Nanobody mutations against an Acidocella Smr/MutS family protein

The target was a Smr/MutS family protein from an unclassified Acidocella, and the sequence used may be just one domain of it.

Target sequence: ALEGAPAGLDKATWAKFRTQKIRAEARLDLHGHTATHAHAEVRRFLEAAHDLHMRCVEIITGQGEVIARELPHWLNAPGLRPLILAISHPHARNRGAVRVLLRRIRA

Starting nanobody (VHH): QVQLQESGGGLVQPGGSLRLSCAASGRTVSDYLNSWFRQAPGKEREFVAVALPDGSTAFYADSVQGRFTVSRDDAKNTVYLQMNSLKPEDTAVYYCAIGERRPGRPPIMYWGQGTQVTVSS

The site centred on a target helix carrying R44, F45, A48, D51 and L52, flanked by a strand (A26 to L28) and the C-terminal loop (I105 to A107). The starting nanobody covered it with all three CDRs and part of its framework. Residues are numbered sequentially along each chain, not by an antibody scheme, and all mutations were in the binder. Every structure and every change in binding was computed, not measured.

Round 1. L33F/D54E made a poorer predicted binder than the starting design. In CDR1, L33 had lain against target A48, D51 and L52, whereas phenylalanine reached only D51. In CDR2, D54 had formed a salt bridge with target R44, which the longer glutamate only grazed. Either loss could have been responsible.

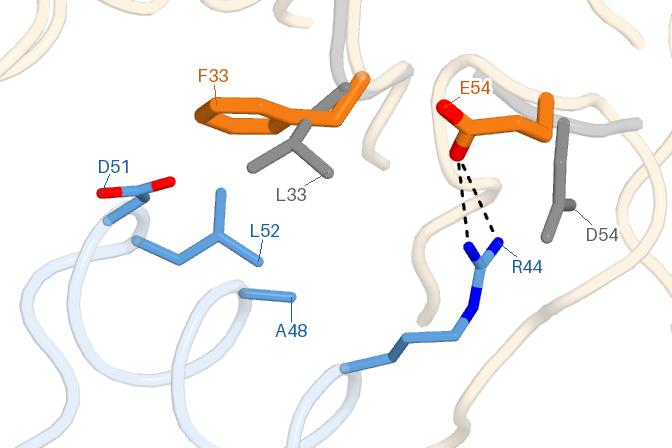
L33F/D54E beside target R44, A48, D51 and L52, with old side chains gray, new ones orange and target residues blue. Only one of the repeated predictions is pictured each time, with dashes for its possible hydrogen bonds; the description keeps to bonds found in a majority of the models.

Round 2. With M109L, computed binding went up, and this variant became the current lead. The CDR3 leucine kept methionine's contact with target L52 and added H53. Binder P107 also gained packing on target H50 and a backbone hydrogen bond to H53, although the binder's D54 lost its salt bridge. The branched, less flexible side chain may have seated CDR3 better.

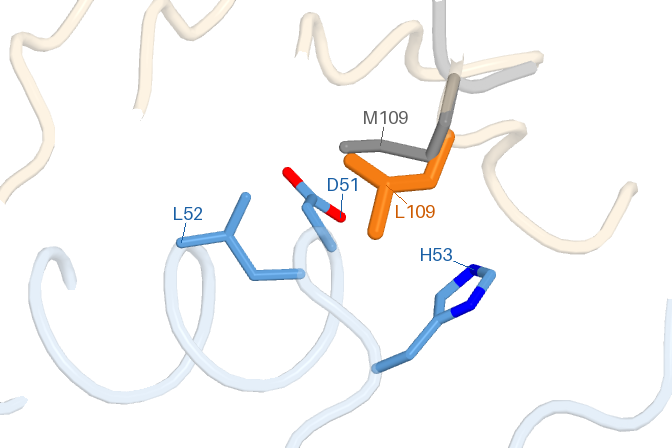
M109L with target D51, L52 and H53.

Round 3. L52S/T57A ranked worse than the current lead. Both CDR2 residues had rested on target R44. Alanine still did, but serine hardly reached it, plausibly giving up nonpolar contact with the arginine's long stem. In CDR3, P106 gained target R106 while P107 lost H50.

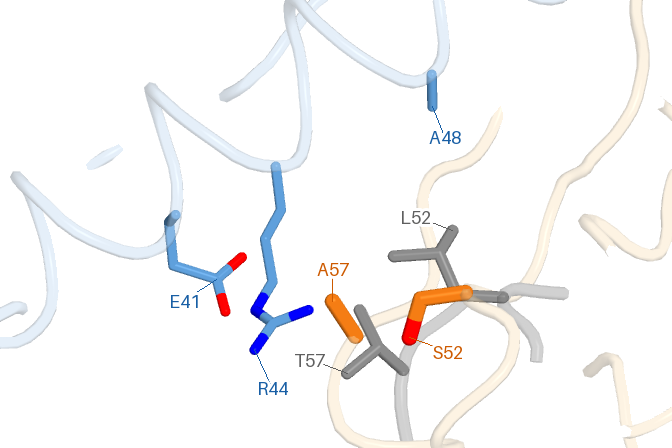
L52S/T57A with target E41, R44 and A48.

Round 4. L109H sent computed binding sharply down. Leucine had packed against target L52 and H53, but the histidine variant could not be placed reliably. A polar ring may have been a poor match for the target's leucine.

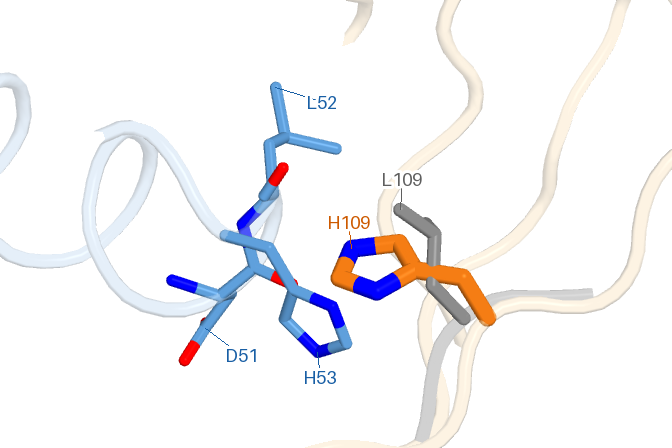
L109H, laid onto the earlier design's pose, with target D51, L52 and H53.

Round 5. L33K gave a better predicted binder and was carried forward. Leucine had contacted target D51 and L52. Lysine packed on A48 and D51 and formed a salt bridge with D51. This position apparently suited a flexible chain ending in a positive charge, which neither leucine nor phenylalanine could offer the aspartate.

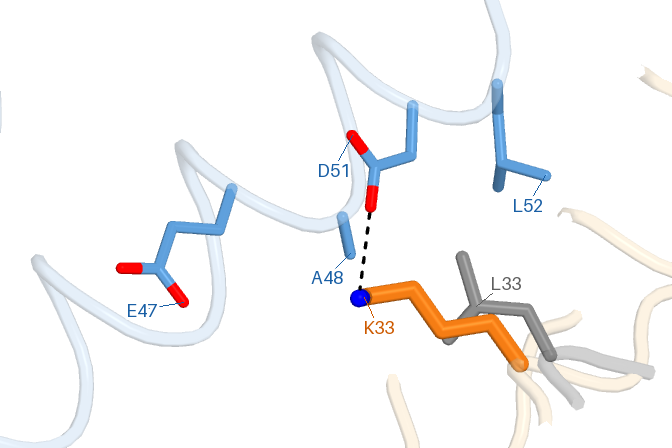
L33K with target E47, A48, D51 and L52.

Round 6. L52T/R101K ranked far worse, and the complex had no dependable model. In the current lead, binder L52 leaned on target R44, and R101 in CDR3 formed a salt bridge with target D51. Threonine is shorter than leucine, and lysine lacks arginine's broad hydrogen-bonding head, but their effects could not be separated.

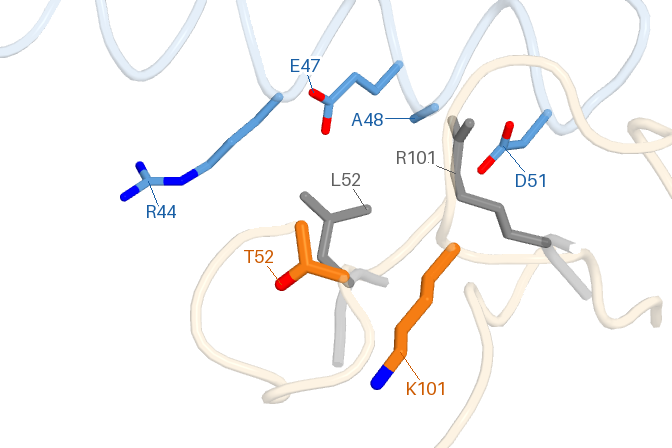
L52T/R101K, laid onto the earlier design's pose, with target R44, E47, A48 and D51.

Round 7. Computed binding went down with T57S. Threonine had packed on target R44, while serine hydrogen-bonded to target E41 instead. In this background, the new bond seemingly did not make up for the lost packing.

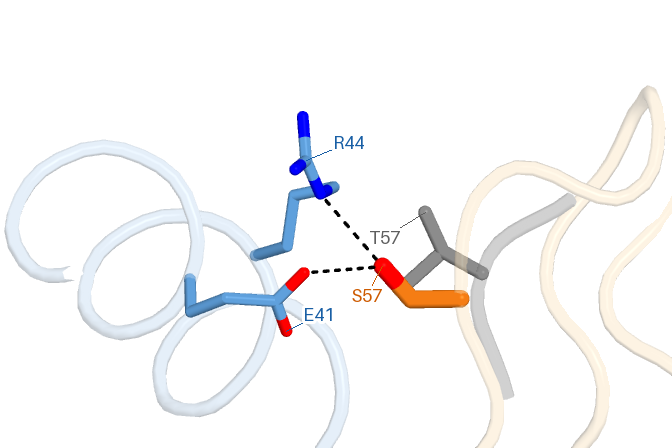
T57S with target E41 and R44.

Round 8. P107I was a much poorer predicted binder. The CDR3 proline had touched target H50, D51 and I105 and made a backbone hydrogen bond to H53. Isoleucine retained only the D51 contact. Proline's ring probably held the loop in the shape these contacts required.

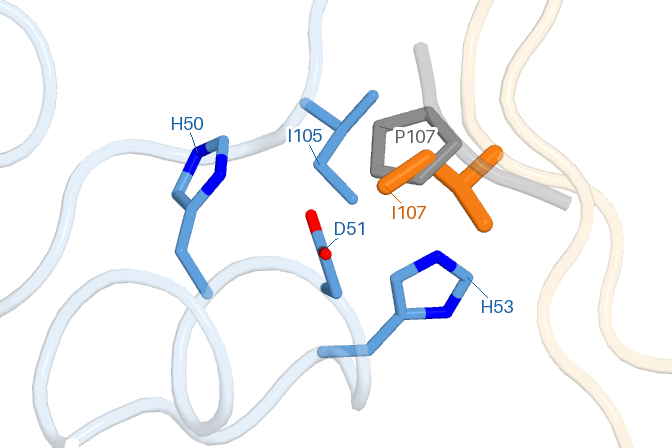
P107I with target H50, D51, H53 and I105.

Round 9. T57N/F59M lowered computed binding greatly and left the binder's placement uncertain. T57 had contacted target R44, and F59 in CDR2 had lain across target L28, R44 and F45. Losing the aromatic ring from that largely nonpolar patch was a plausible cause, though asparagine may have contributed.

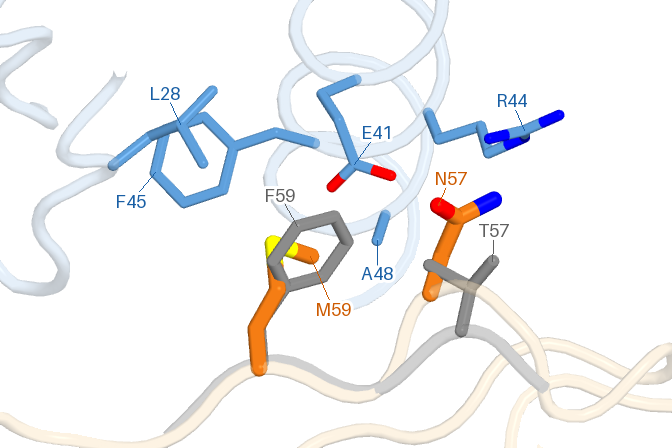
T57N/F59M, laid onto the earlier design's pose, with target L28, E41, R44, F45 and A48.

Round 10. F59Y ranked worse than the current lead. Tyrosine stayed on target L28 and F45 and added hydrogen bonds to E41 and the F45 backbone, but lost the packing on R44. The added bonds may not have repaid that loss and the cost of stripping water from a hydroxyl.

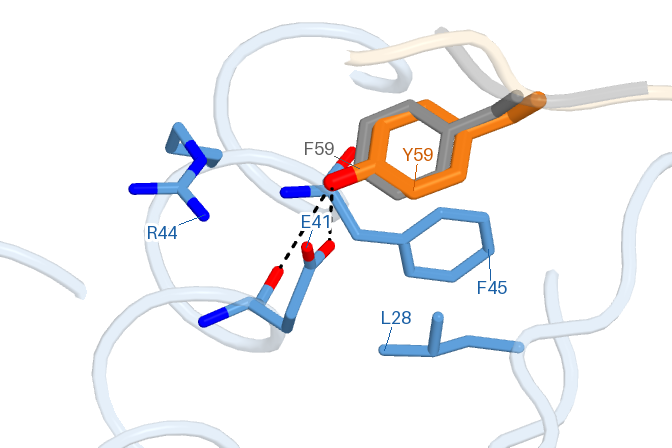
F59Y with target L28, E41, R44 and F45.

Round 11. After L109F, computed binding fell steeply. Leucine's contacts with target L52 and H53 gave way to a complex that could not be modelled with confidence. Since phenylalanine is nonpolar, this result and round 4 together suggested that ring shape or bulk mattered here, beyond polarity.

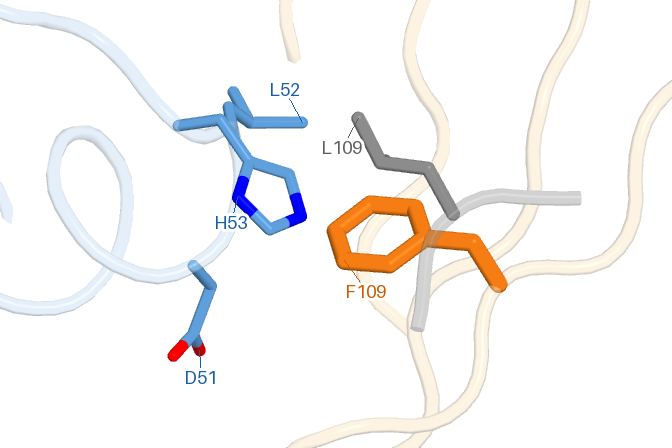
L109F with target D51, L52 and H53.

Round 12. T57S/G99L ranked better and became the current lead. Serine again exchanged packing on target R44 for a hydrogen bond to E41. In CDR3, G99 had made no stable contact, whereas leucine packed on target D51 and L52. Binder Y60 gained a backbone-to-backbone hydrogen bond with target R27, while binder K33, S35 and P106 lost packing on target D51, L52 and I105, respectively. Because T57S alone had ranked worse, the gain pointed to G99L, which probably filled an empty space against the helix.

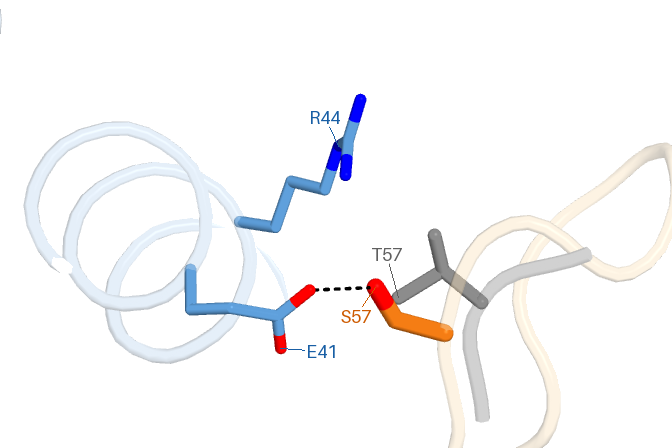
T57S with target E41 and R44.

Round 13. S57E/L99K made a far poorer predicted binder, with no trustworthy pose. The glutamate replaced a hydrogen-bond partner of target E41 with a like charge, and the lysine put a charge where leucine had covered target D51 and L52. Either could have disrupted the interface.

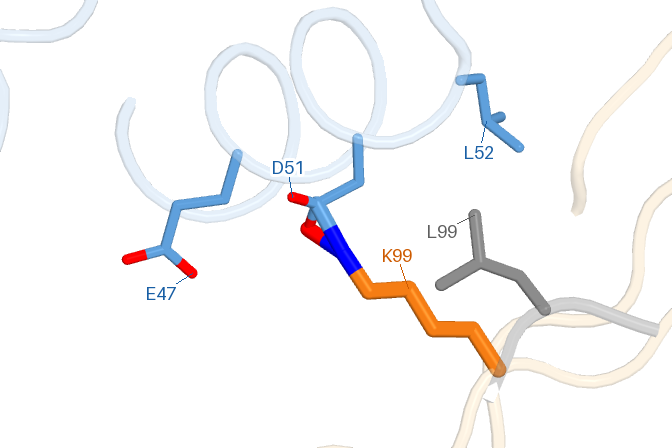
L99K with target E47, D51 and L52.

Round 14. Computed binding dropped heavily with L52E/S57T. Binder L52 had packed on target R44, but glutamate only brushed R44 and A48 and formed no salt bridge despite its charge. Threonine lost serine's hydrogen bond to target E41 and scarcely met E41 or R44. The bond between binder Y60 and target R27 also disappeared.

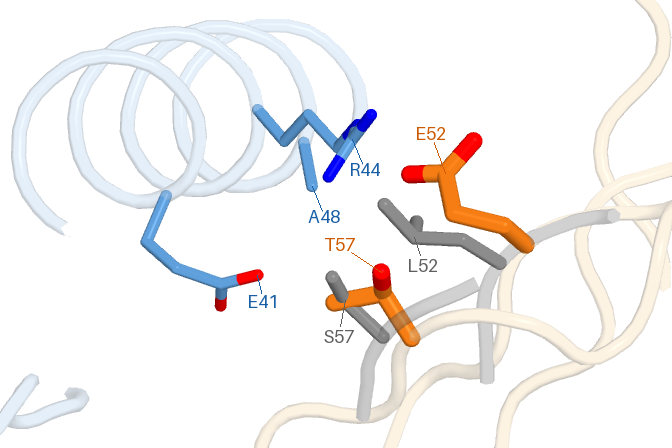
L52E/S57T with target E41, R44 and A48.

Round 15. R101Y/L109H ranked much worse. Tyrosine packed on and hydrogen-bonded to target D51 but could not replace arginine's salt bridge. L109 by now only skimmed target L52, and histidine made similarly faint contacts with D51, L52 and H53. Binder F59 gained target A48, while L99 lost target L52 and P107 lost D51. L109H had already fared badly alone, so the cost of R101Y remained unclear.

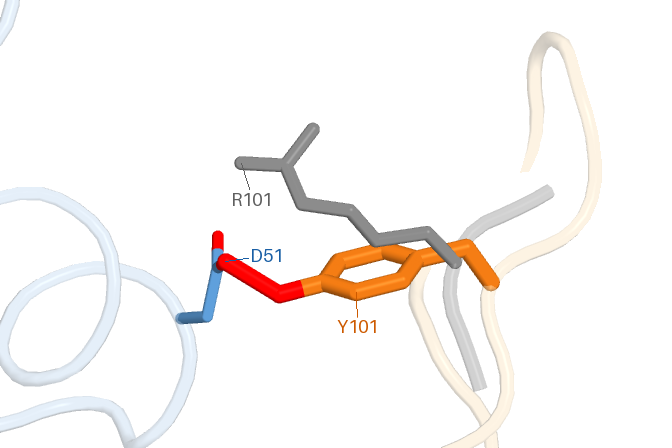
R101Y with target D51.

Round 16. L99W was a far poorer predicted binder than the current lead. Tryptophan kept leucine's contacts with target D51 and L52 and added H53, and binder F59 gained target A48. However, binder Y60 lost its bond to target R27 and P107 came off D51. The large ring may have overfilled the space and shifted the nanobody.

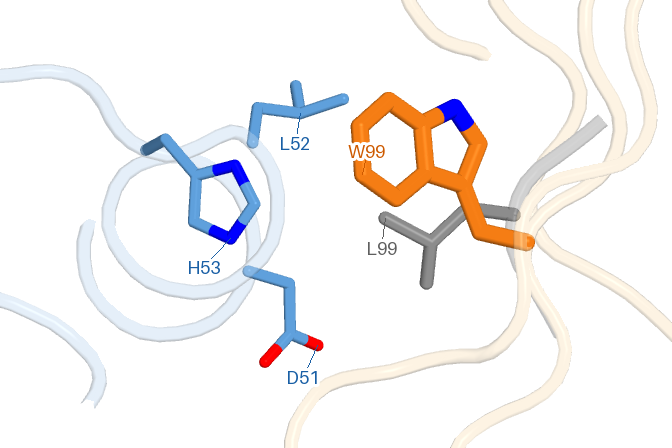
L99W with target D51, L52 and H53.

Round 17. S57G brought computed binding down. Serine's hydrogen bond to target E41 vanished, and glycine made no lasting contact. Binder Y60 lost its bond to target R27 and L99 came away from target L52, suggesting that a side chain here helped steady the wider interface.

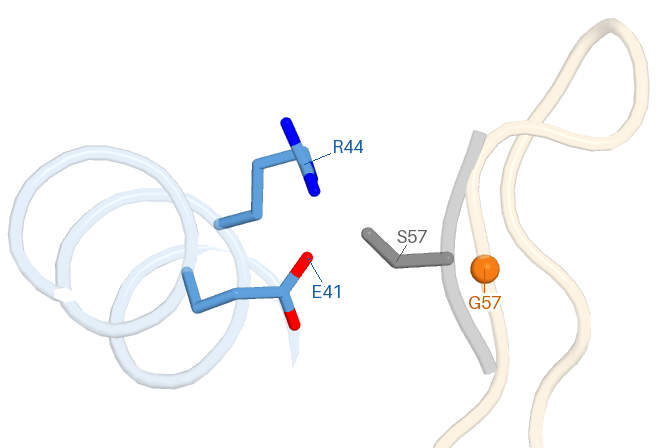
S57G with target E41 and R44.

The best design overall came from round 12 and carried L33K/T57S/G99L/M109L. It ranked far better than the starting nanobody, and its interface was predicted with confidence.

Final sequence: QVQLQESGGGLVQPGGSLRLSCAASGRTVSDYKNSWFRQAPGKEREFVAVALPDGSSAFYADSVQGRFTVSRDDAKNTVYLQMNSLKPEDTAVYYCAILERRPGRPPILYWGQGTQVTVSS

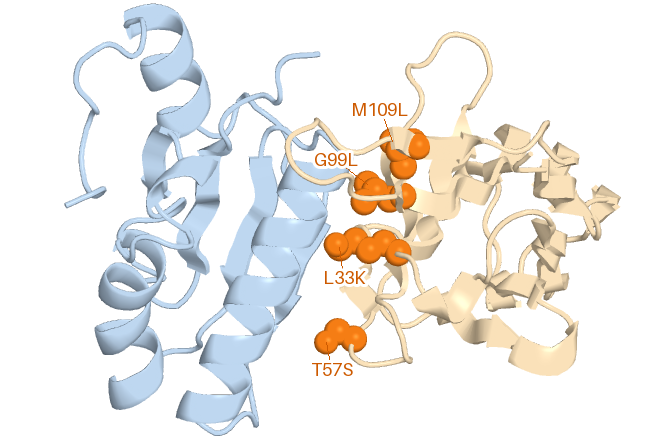
The final complex, with the target pale blue, the binder pale orange and side chains that differ from the start as orange spheres.

The predictions favored a binder that surrounded target L52 with nonpolar side chains (F37, F47, V50 and L99) and met target D51 with positive ones (K33 and R101). They favored phenylalanine at binder position 59 over target L28, R44 and F45, proline at 107 against target D51 and I105, and leucine at 109. Leucine at binder position 52 covered target R44, though its replacements were tested only in pairs. At the edges, binder Y60 and D62, never mutated, held target R27, and S57 bonded to target E41, although serine was carried forward only alongside L99. The changes to avoid, by these predictions, were rings at binder position 109, tryptophan at 99, a hydroxyl on the ring at 59, glycine at 57 and loss of the proline at 107.